Recognition of a Fibrobacter proteic killer suppression protein by an antibody Fv

The surface that this antibody covers on the proteic killer suppression protein from Fibrobacter is built from the target's N-terminal strand, the helices that follow it, and a few loop and strand residues from farther along the chain. It mixes nonpolar side chains with charged groups and accessible backbone.

Target sequence: MHILFEDKKLKKCATDKTYALKTLGQRRAQRYVDRLAQISDAANFESLRGLPGHYHDLVGNRAGQWACDLDQPYRLIFKSTNEGPIAQIVWANERIAKMLEIVDYHG

Starting Fv: VH: EVQLVQSGAEVKKPGSSVKVSCKASGYISSKSFISWVRQAPGQGLEWMGEILAGFGETYYAQKFQGRVTITADESTSTAYMELSSLRSEDTAVYYCARDRSSVGYWEYWGQGTLVTVSS VL: NFMLTQPHSVSESPGKTVTISCTRSSGSFLRGSAQWYQQRPGSAPTTVIYRGSNRASGVPDRFSGSIDSSSNSASLTISGLKTEDEADYYCQSRDFFPFEWVFGGGTKLTVL

The two are predicted to dock like this:
């Protein structure tokens, strides 16, 4: 899939190893890179569900967004570029992933 | 049927800039990438960069970073590649390539634009 | 960054099978980022294989692509070789840092 970035910091962490190590630390930077490689290699969103990293779509106030695990307790949050109703999204047809944020998950 | 039509051949002096256009006929998704590839005489293909139309996200080859600017005008279905500080080594045929619907390959290629850089 | 190495030229007789190799110097050759292009003299390139093994629209079944992770290489195989297959062939791979496409040096296929 093609990858976009909502945030210039996330893009810089993907393109500058020194910045990524300083900003995320060694373990999180490596996991972030590994996840970007997985997402980039995947054909569509639906194919992510079978990969290591606990890829899944979210519910509630994050409905339509997706998550995967980084180093605990951190997750990478991303979405497709489909602006239509979430119930009408066919994930096998979604082929562009926009990186939104890294969150500290304590739940 | 989609066709990509590029602007005509150009002759440029060293130190100047060139701007090549690539216009799509027919329907192309606003979520498609437009890539630019060049080929020096007798040489192989070289990727320069790409833009995601509609979103304006650009990626440039490190070799061309700071010299290349890629833009798109959705109202005219036209992409542009501008290369500055031209040298004789920039003499090449410049191609645009585009996927139709973000399916991950360049389904359509332009005819190429010869840019000659000479004093 | 990485390099993609292809043989400069290959030749084979009509009706036979040829395989063009493409070896990636560092980092994994990911199937989802592996393409092959054909370029006939005086023409723009055309895509023949995308995402490792998928044929582009209109490409005959005698063209096939594969990835070998043990040798970190992609291969283009053309069976039932025809004189019209005489062209230059380029492999492609992607880097993720930065996001950059890289072509191999190209292979001239001669059909004798």
């Amino acid at each position: 899939m093609h990858i976009l970035f909502e945030d210039k910091k996330l893009k810089k962490c993907a393109t500058d190893k020194t910045y990524a190590l300083k900003t995320l630390g060694q373990r999180r930077a490596q996991r972030y890179v590994d996840r970007l490689a997985q997402i980039s290699d995947a054909a569509n969103f639906e194919s992510l569900r079978g990969l290591p990293g606990h890829y899944h779509d979210l519910v509630g106030n994050r409905a339509g967004q997706w998550a995967c695990d980084l180093d605990q307790p951190y997750r990478l949050i991303f979405k497709s570029t489909n602006e239509g109703p979430i119930a009408q999204i066919v994930w096998a047809n979604e082929r562009i992933a926009k990186m939104l944020e890294i969150v500290d998950y304590h739940g | 049927e989609v066709q990509l039509v590029q602007s005509g051949a150009e002759v440029k002096k060293p130190g100047s800039s060139v701007k090549v256009s690539c216009k799509a006929s027919g329907y192309i998704s606003s979520k498609s990438f437009i890539s630019w590839v060049r080929q020096a005489p007798g040489q192989g293909l070289e990727w320069m960069g790409e833009i995601l139309a509609g979103f304006g996200e650009t990626y440039y080859a490190q070799k061309f970073q700071g010299r290349v600017t890629i833009t798109a005008d959705e109202s005219t279905s036209t992409a542009y590649m501008e290369l500055s500080s031209l040298r004789s080594e920039d003499t090449a045929v410049y191609y645009c390539a585009r996927d139709r619907s973000s399916v991950g390959y360049w389904e359509y290629w332009g005819q190429g634009t010869l840019v000659t850089v000479s004093s | 960054n990485f390099m993609l190495t292809q043989p400069h030229s290959v030749s084979e007789s009509p009706g036979k099978t040829v395989t063009i190799s493409c070896t990636r110097s560092s980092g994994s050759f990911l199937r989802g980022s592996a393409q092959w292009y054909q370029q006939r003299p005086g023409s723009a390139p055309t895509t023949v294989i995308y995402r490792g093994s998928n044929r582009a629209s209109g490409v005959p079944d005698r063209f096939s692509g594969s990835i070998d992770s043990s040798s970190n290489s992609a291969s283009l195989t053309i069976s039932g070789l025809k004189t019209e297959d005489e062209a230059d062939y380029y492999c492609q791979s992607r880097d993720f840092f930065p996001f950059e496409w890289v072509f191999g040096g190209g292979t001239k296929l001669t059909v004798l």

Residues are numbered sequentially along each chain, without a standard antibody scheme. All structures and effects on binding described here are computed, not measured. Each step alters the reference, meaning the best design up to that point, and is compared with it.

Step 1. Light-chain R51V replaces a CDR-L2 arginine that hydrogen-bonds to the backbone of target Asp41 and Ala42 and rests against Ala43. The change is predicted to diminish binding sharply and is set aside. The variant cannot be placed reliably on the target, so its contacts are unknown. Valine is short and has no side-chain donor, and the loss of those hydrogen bonds is the likely cost.

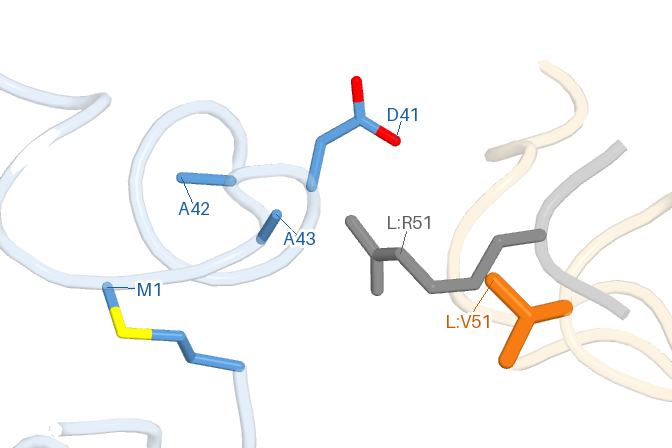
Light-chain R51V beside target Met1, Asp41, Ala42 and Ala43, with the old side chain in gray, the new one in orange and target residues in blue. Only one of the repeated predictions is pictured each time, with dashes for its possible hydrogen bonds; the text goes by what most predictions agree on, which may be fewer bonds.

Step 2. Light-chain F99M alters a CDR-L3 phenylalanine lying against target Ile3 and Phe5. Predicted affinity is essentially unchanged, and the reference stands. Methionine keeps the contact with Phe5 but loses that with Ile3. A flexible nonpolar chain seems able to stand in for the ring in this setting.

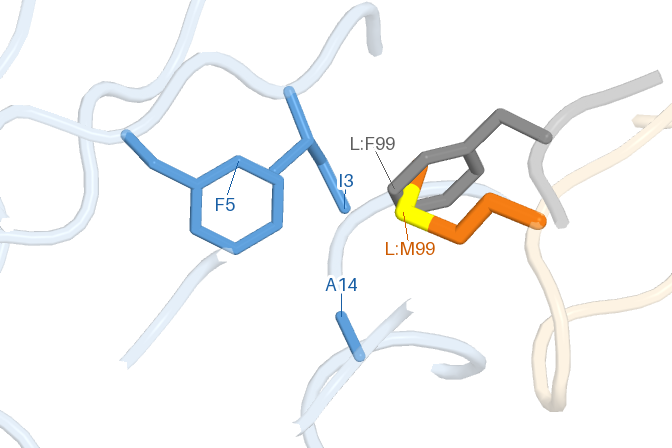
Light-chain F99M with target Ile3, Phe5 and Ala14.

Step 3. Heavy-chain T58I changes a CDR-H2 threonine that only grazes target Lys11. The change is computed to be neutral and is not kept. The backbone of Ile58 hydrogen-bonds to Lys11, while heavy-chain Ser102 trades its packing against target Ile96 for a bond from its own backbone to target Arg95. These bonds do not involve the new side chain, which may be why the added hydrocarbon brings nothing.

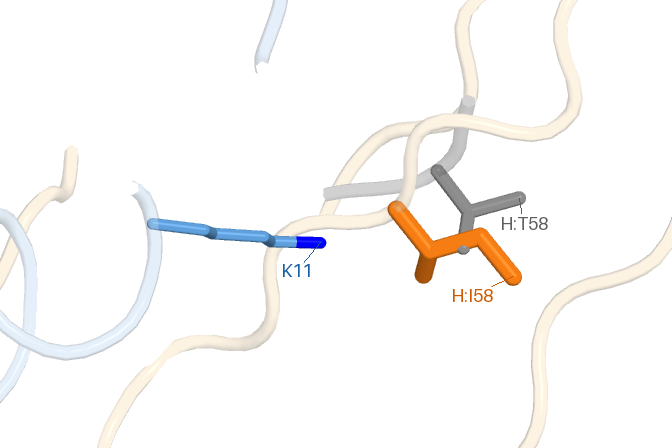
Heavy-chain T58I with target Lys11.

Step 4. Light-chain R94N replaces a CDR-L3 arginine in marginal contact with target Met1, His2 and Ser40. Predicted affinity decreases steeply, so arginine stays. No dependable model of the complex emerges, and the old contacts are too slight to explain the loss. The arginine may support the shape of its loop or provide a useful charge.

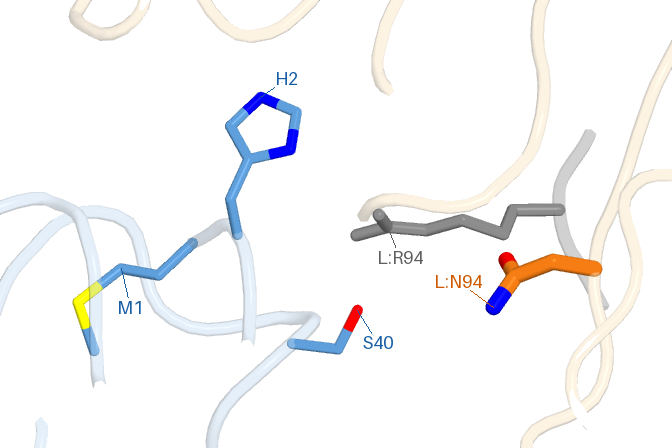
Light-chain R94N with target Met1, His2 and Ser40.

Step 5. Light-chain P98L exchanges a CDR-L3 proline that brushes target Thr15. The change is predicted to boost binding, and the variant becomes the reference. Leucine makes only light contact with target Ala14, Thr15 and Lys17, but packing shifts elsewhere. Heavy-chain Lys31, Glu57 and Tyr59 settle against target Ile96, Lys11 and Phe5, respectively. Heavy-chain Leu52 and Ser102 leave target Ile96, and light-chain Arg51 leaves target Ala43. Removing proline's backbone constraint may let the whole Fv seat differently.

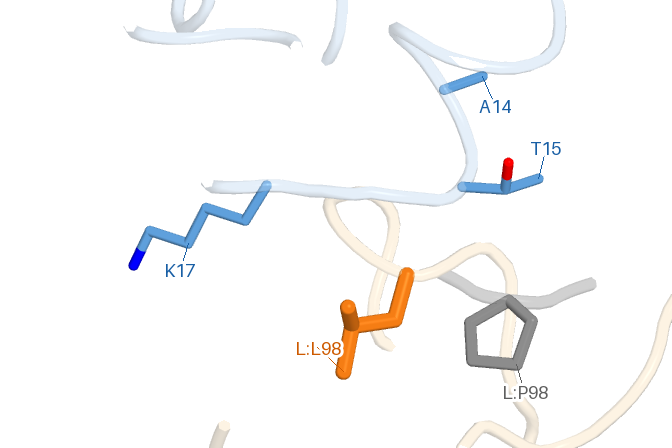
Light-chain P98L with target Ala14, Thr15 and Lys17.

Step 6. Light-chain G32P, R51K and F96I are made together. In the reference, the Gly32 backbone hydrogen-bonds to target Asp41, Arg51 bonds to the backbone of that same residue, and Phe96 covers target Val33, Leu36, Ala37 and Ser40. The combination is computed to be strongly unfavorable and is dropped. Its binding geometry is uncertain. Proline lacks a backbone NH, lysine offers less reach than arginine, and isoleucine has no flat face, so any of them could contribute.

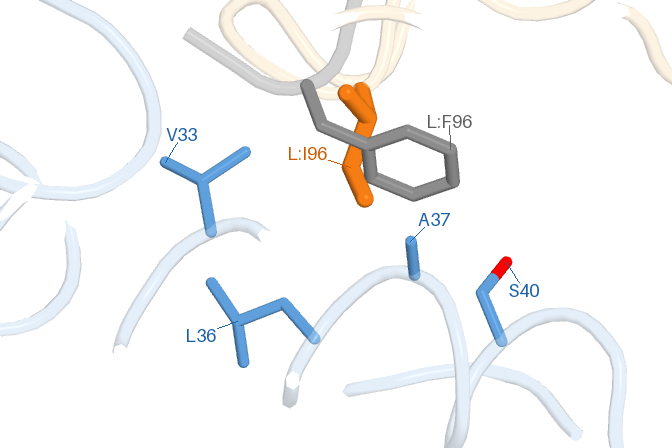
Light-chain F96I with target Val33, Leu36, Ala37 and Ser40.

Step 7. Heavy-chain F33A and Y59F are combined with light-chain S33R. Heavy-chain Phe33 lies against target His2, and Tyr59 hydrogen-bonds to the backbone of target Ile3 while contacting Phe5 and Lys11. Light-chain Ser33 has no consistent partner. Predicted affinity increases greatly, and all three changes enter the reference. Heavy-chain Ala33 scarcely reaches His2, and light-chain Arg33 just meets target Asp41. Phe59 gives up the hydrogen bond, keeps Phe5 and Lys11, and adds target Thr15. Less crowding at His2, a ring freed from placing a hydroxyl, and positive charge near Asp41 are all plausible causes, but the step cannot separate them.

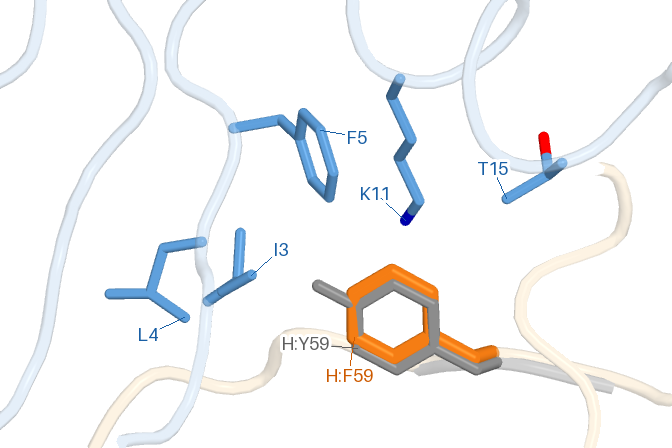
Heavy-chain Y59F with target Ile3, Leu4, Phe5, Lys11 and Thr15.

Step 8. Light-chain F97I replaces a CDR-L3 phenylalanine that now sits against target Lys17, Ala29, Gln30 and Val33, with a main-chain hydrogen bond to the backbone of Lys17. The change is predicted to diminish binding severely, and the reference is retained. Isoleucine manages only a glancing contact with target Ala14. Light-chain Phe99 takes over target Leu36 from light-chain Phe96, and loses both its backbone bond to Ala14 and its contact with target Thr15. The smaller, branched side chain probably cannot span this helical site, which would unsettle its neighbors in the loop.

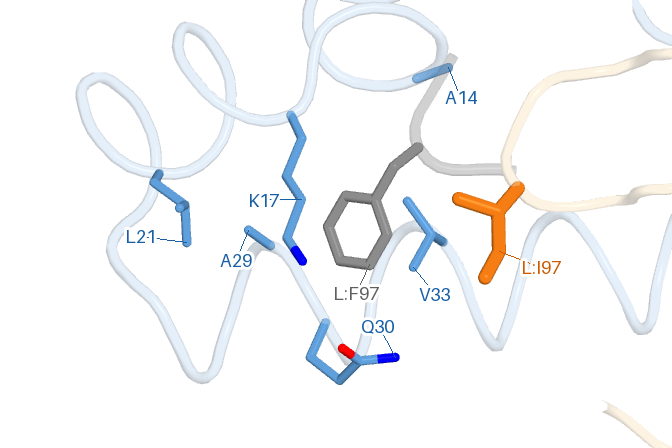
Light-chain F97I with target Ala14, Lys17, Leu21, Ala29, Gln30 and Val33.

Step 9. Light-chain R31P alters a CDR-L1 arginine that skims target Asp41. Predicted affinity holds about level, and the change is not carried forward. Proline makes no lasting contact with the target. The position appears peripheral, tolerating both the loss of charge and a stiffer backbone.

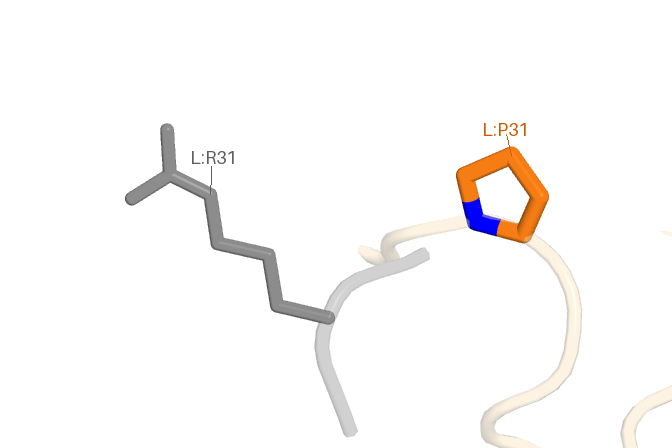
Light-chain R31P, with the old binder laid onto the new pose and no target residue near enough to be drawn.

Step 10. Heavy-chain F55L changes a CDR-H2 phenylalanine nestled against target Leu4, Thr81 and Ile96. This is computed to be highly unfavorable, and phenylalanine remains. The variant has no trustworthy placement on the target. The ring bridges residues far apart in the target's sequence, and leucine, though also nonpolar, presumably lacks the breadth to do so.

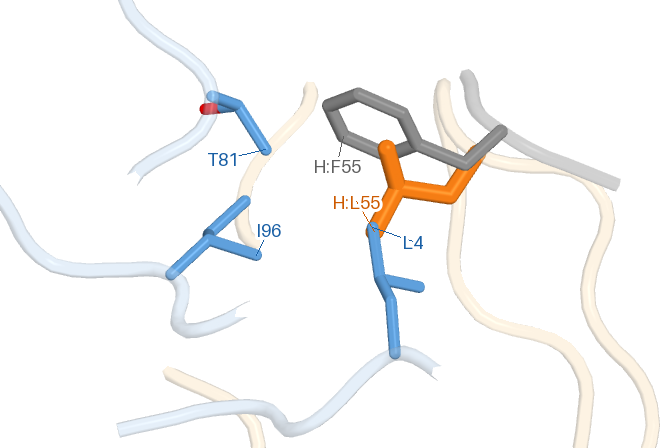
Heavy-chain F55L, with the variant laid onto the earlier design's pose beside target Leu4, Thr81 and Ile96.

Step 11. Heavy-chain F59E and S102G accompany light-chain F99M. Phe59 contacts target Phe5, Lys11 and Thr15, while Ser102, in CDR-H3, lightly touches target Arg95. Phe99 covers target Ile3, Phe5, Ala14 and Thr15 and shares a backbone hydrogen bond with Ala14. Predicted affinity decreases sharply, and none of the changes is kept. The modelled complex is too uncertain to show new contacts. A carboxylate beside target Phe5 is a reasonable suspect, but it is not tested alone. Methionine may also cost more than in step 2, since Phe99 now covers more of the target.

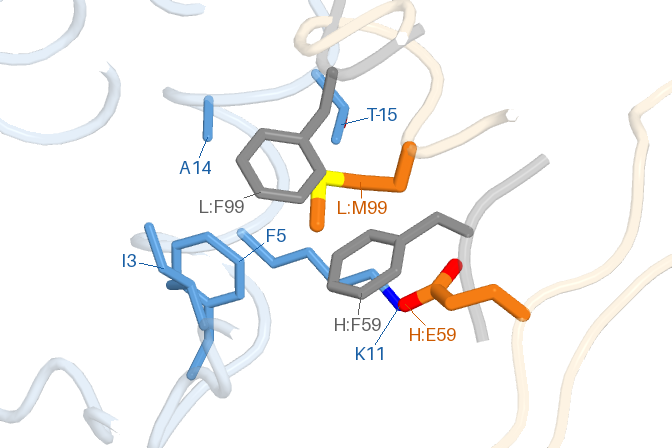
Light-chain F99M and heavy-chain F59E with target Ile3, Phe5, Lys11, Ala14 and Thr15.

Step 12. Heavy-chain F59L, on its own, replaces the ring that meets target Phe5, Lys11 and Thr15. The change is predicted to diminish binding greatly, leaving the reference as it is. Leucine loses Phe5 and only grazes Lys11 and Thr15, while light-chain Phe99 shifts from target Thr15 to Leu36. Both tyrosine and phenylalanine can reach Phe5 from this position, which suggests that the site calls for an aromatic ring's length and flat face.

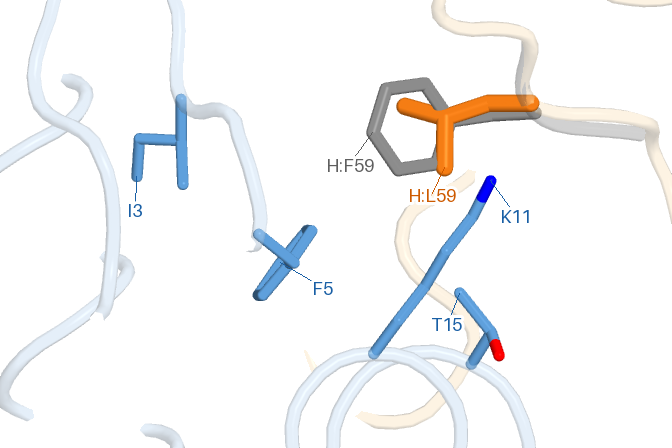
Heavy-chain F59L with target Ile3, Phe5, Lys11 and Thr15.

Step 13. Light-chain F96I, now made singly, replaces the ring lying along target Val33, Leu36, Ala37 and Ser40. It is computed to be very unfavorable and is discarded. Isoleucine retains only Val33 and Ala37. Next to it, light-chain Phe97 loses its backbone bond to target Lys17 and its packing against Ala29 and Gln30. Phe96 therefore seems both to cover the helix and to position its neighbor. This change alone could account for the result of step 6, although that does not clear the other two.

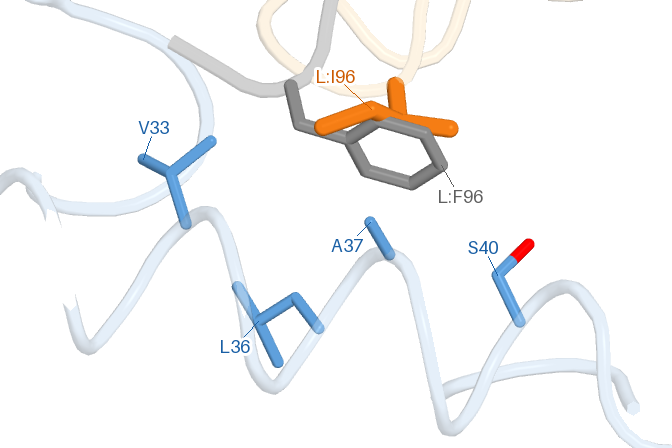
Light-chain F96I as a single change, with target Val33, Leu36, Ala37 and Ser40.

Step 14. Light-chain F97W replaces the phenylalanine that contacts target Lys17, Ala29, Gln30 and Val33 and bonds to Lys17 backbone to backbone. Predicted affinity increases, and the variant becomes the reference. Tryptophan keeps the same packing partners and extends to target Leu21, although the backbone bond is no longer seen. Taken with the isoleucine of step 8, this suggests a broad site that rewards a larger aromatic surface.

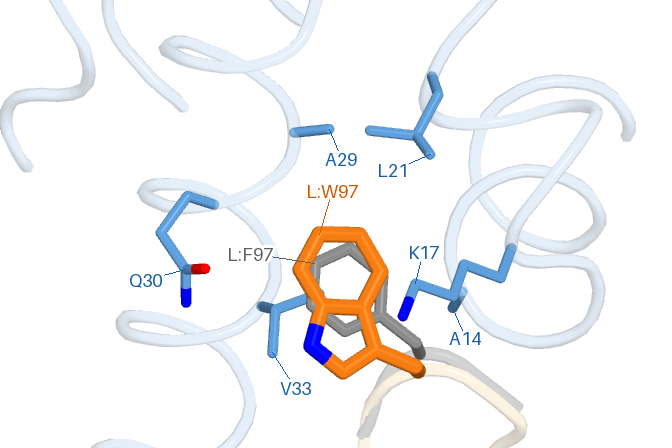
Light-chain F97W with target Ala14, Lys17, Leu21, Ala29, Gln30 and Val33.

Step 15. Heavy-chain S102A changes a serine that now rests against target Arg95. Computed binding is about the same, so serine is retained. Alanine leans on target Ile96 instead, and light-chain Trp97 gains the backbone bond to target Lys17. The hydroxyl appears dispensable, with either small residue finding a partner.

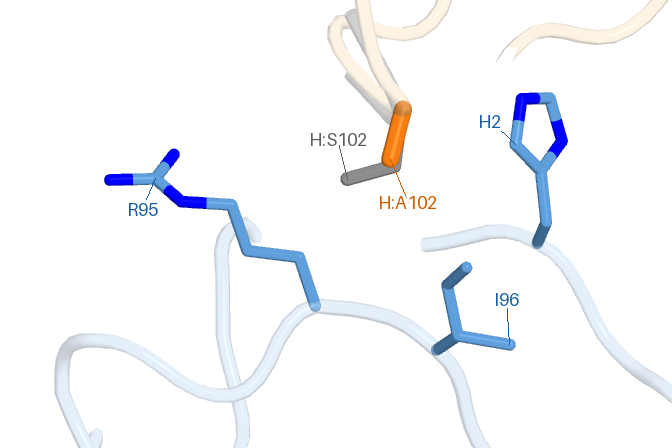
Heavy-chain S102A with target His2, Arg95 and Ile96.

The best design of the series is that of step 14, whose predicted binding is far stronger than that of the start and whose interface is modelled with confidence. It carries heavy-chain F33A and Y59F with light-chain S33R, F97W and P98L.

Final Fv: VH: EVQLVQSGAEVKKPGSSVKVSCKASGYISSKSAISWVRQAPGQGLEWMGEILAGFGETFYAQKFQGRVTITADESTSTAYMELSSLRSEDTAVYYCARDRSSVGYWEYWGQGTLVTVSS VL: NFMLTQPHSVSESPGKTVTISCTRSSGSFLRGRAQWYQQRPGSAPTTVIYRGSNRASGVPDRFSGSIDSSSNSASLTISGLKTEDEADYYCQSRDFWLFEWVFGGGTKLTVL

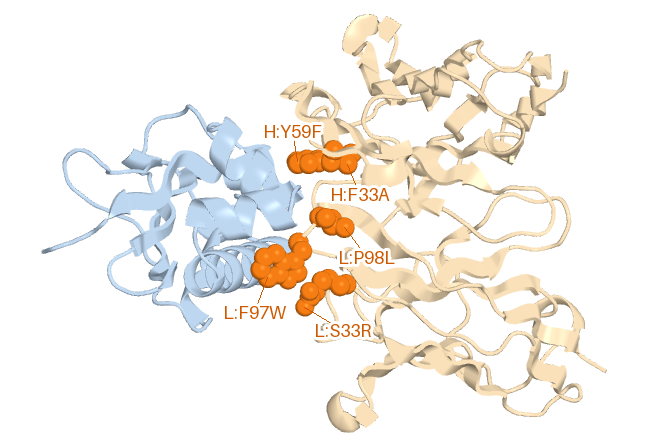
The final complex, with the target in pale blue, the binder in pale orange and side chains that differ from the start as orange spheres.

Against this target, the predictions favor broad aromatic side chains in two loops. In CDR-L3, light-chain Phe96 covers target Leu36, Ala37 and Ser40, while Trp97 spans from target Lys17 and Leu21 to Val33. Light-chain Phe99 lies over target Ile3, Phe5, Ala14 and Thr15, with methionine a match for it only as tested in the starting design, and leucine is preferred to proline at light-chain position 98. In CDR-H2, heavy-chain Phe55 bridges target Leu4, Thr81 and Ile96, and Phe59 meets target Phe5 and Lys11.

Among polar residues, the predictions favor keeping light-chain Arg51, which bonds to the backbone of target Asp41, and light-chain Arg94, despite its slight contacts. The final model also pairs heavy-chain Glu57 with target Lys11 in a salt bridge and heavy-chain Asp99 with target His2 in a hydrogen bond, though neither is varied. Heavy-chain F33A and Y59F and light-chain S33R are favored as a set. Heavy-chain positions 58 and 102 and light-chain position 31 tolerate the single changes tried. The changes to avoid, by these predictions, are shortening light-chain Arg51 or Arg94 and putting a branched aliphatic side chain in place of the ring at heavy-chain position 55 or 59 or light-chain position 96 or 97.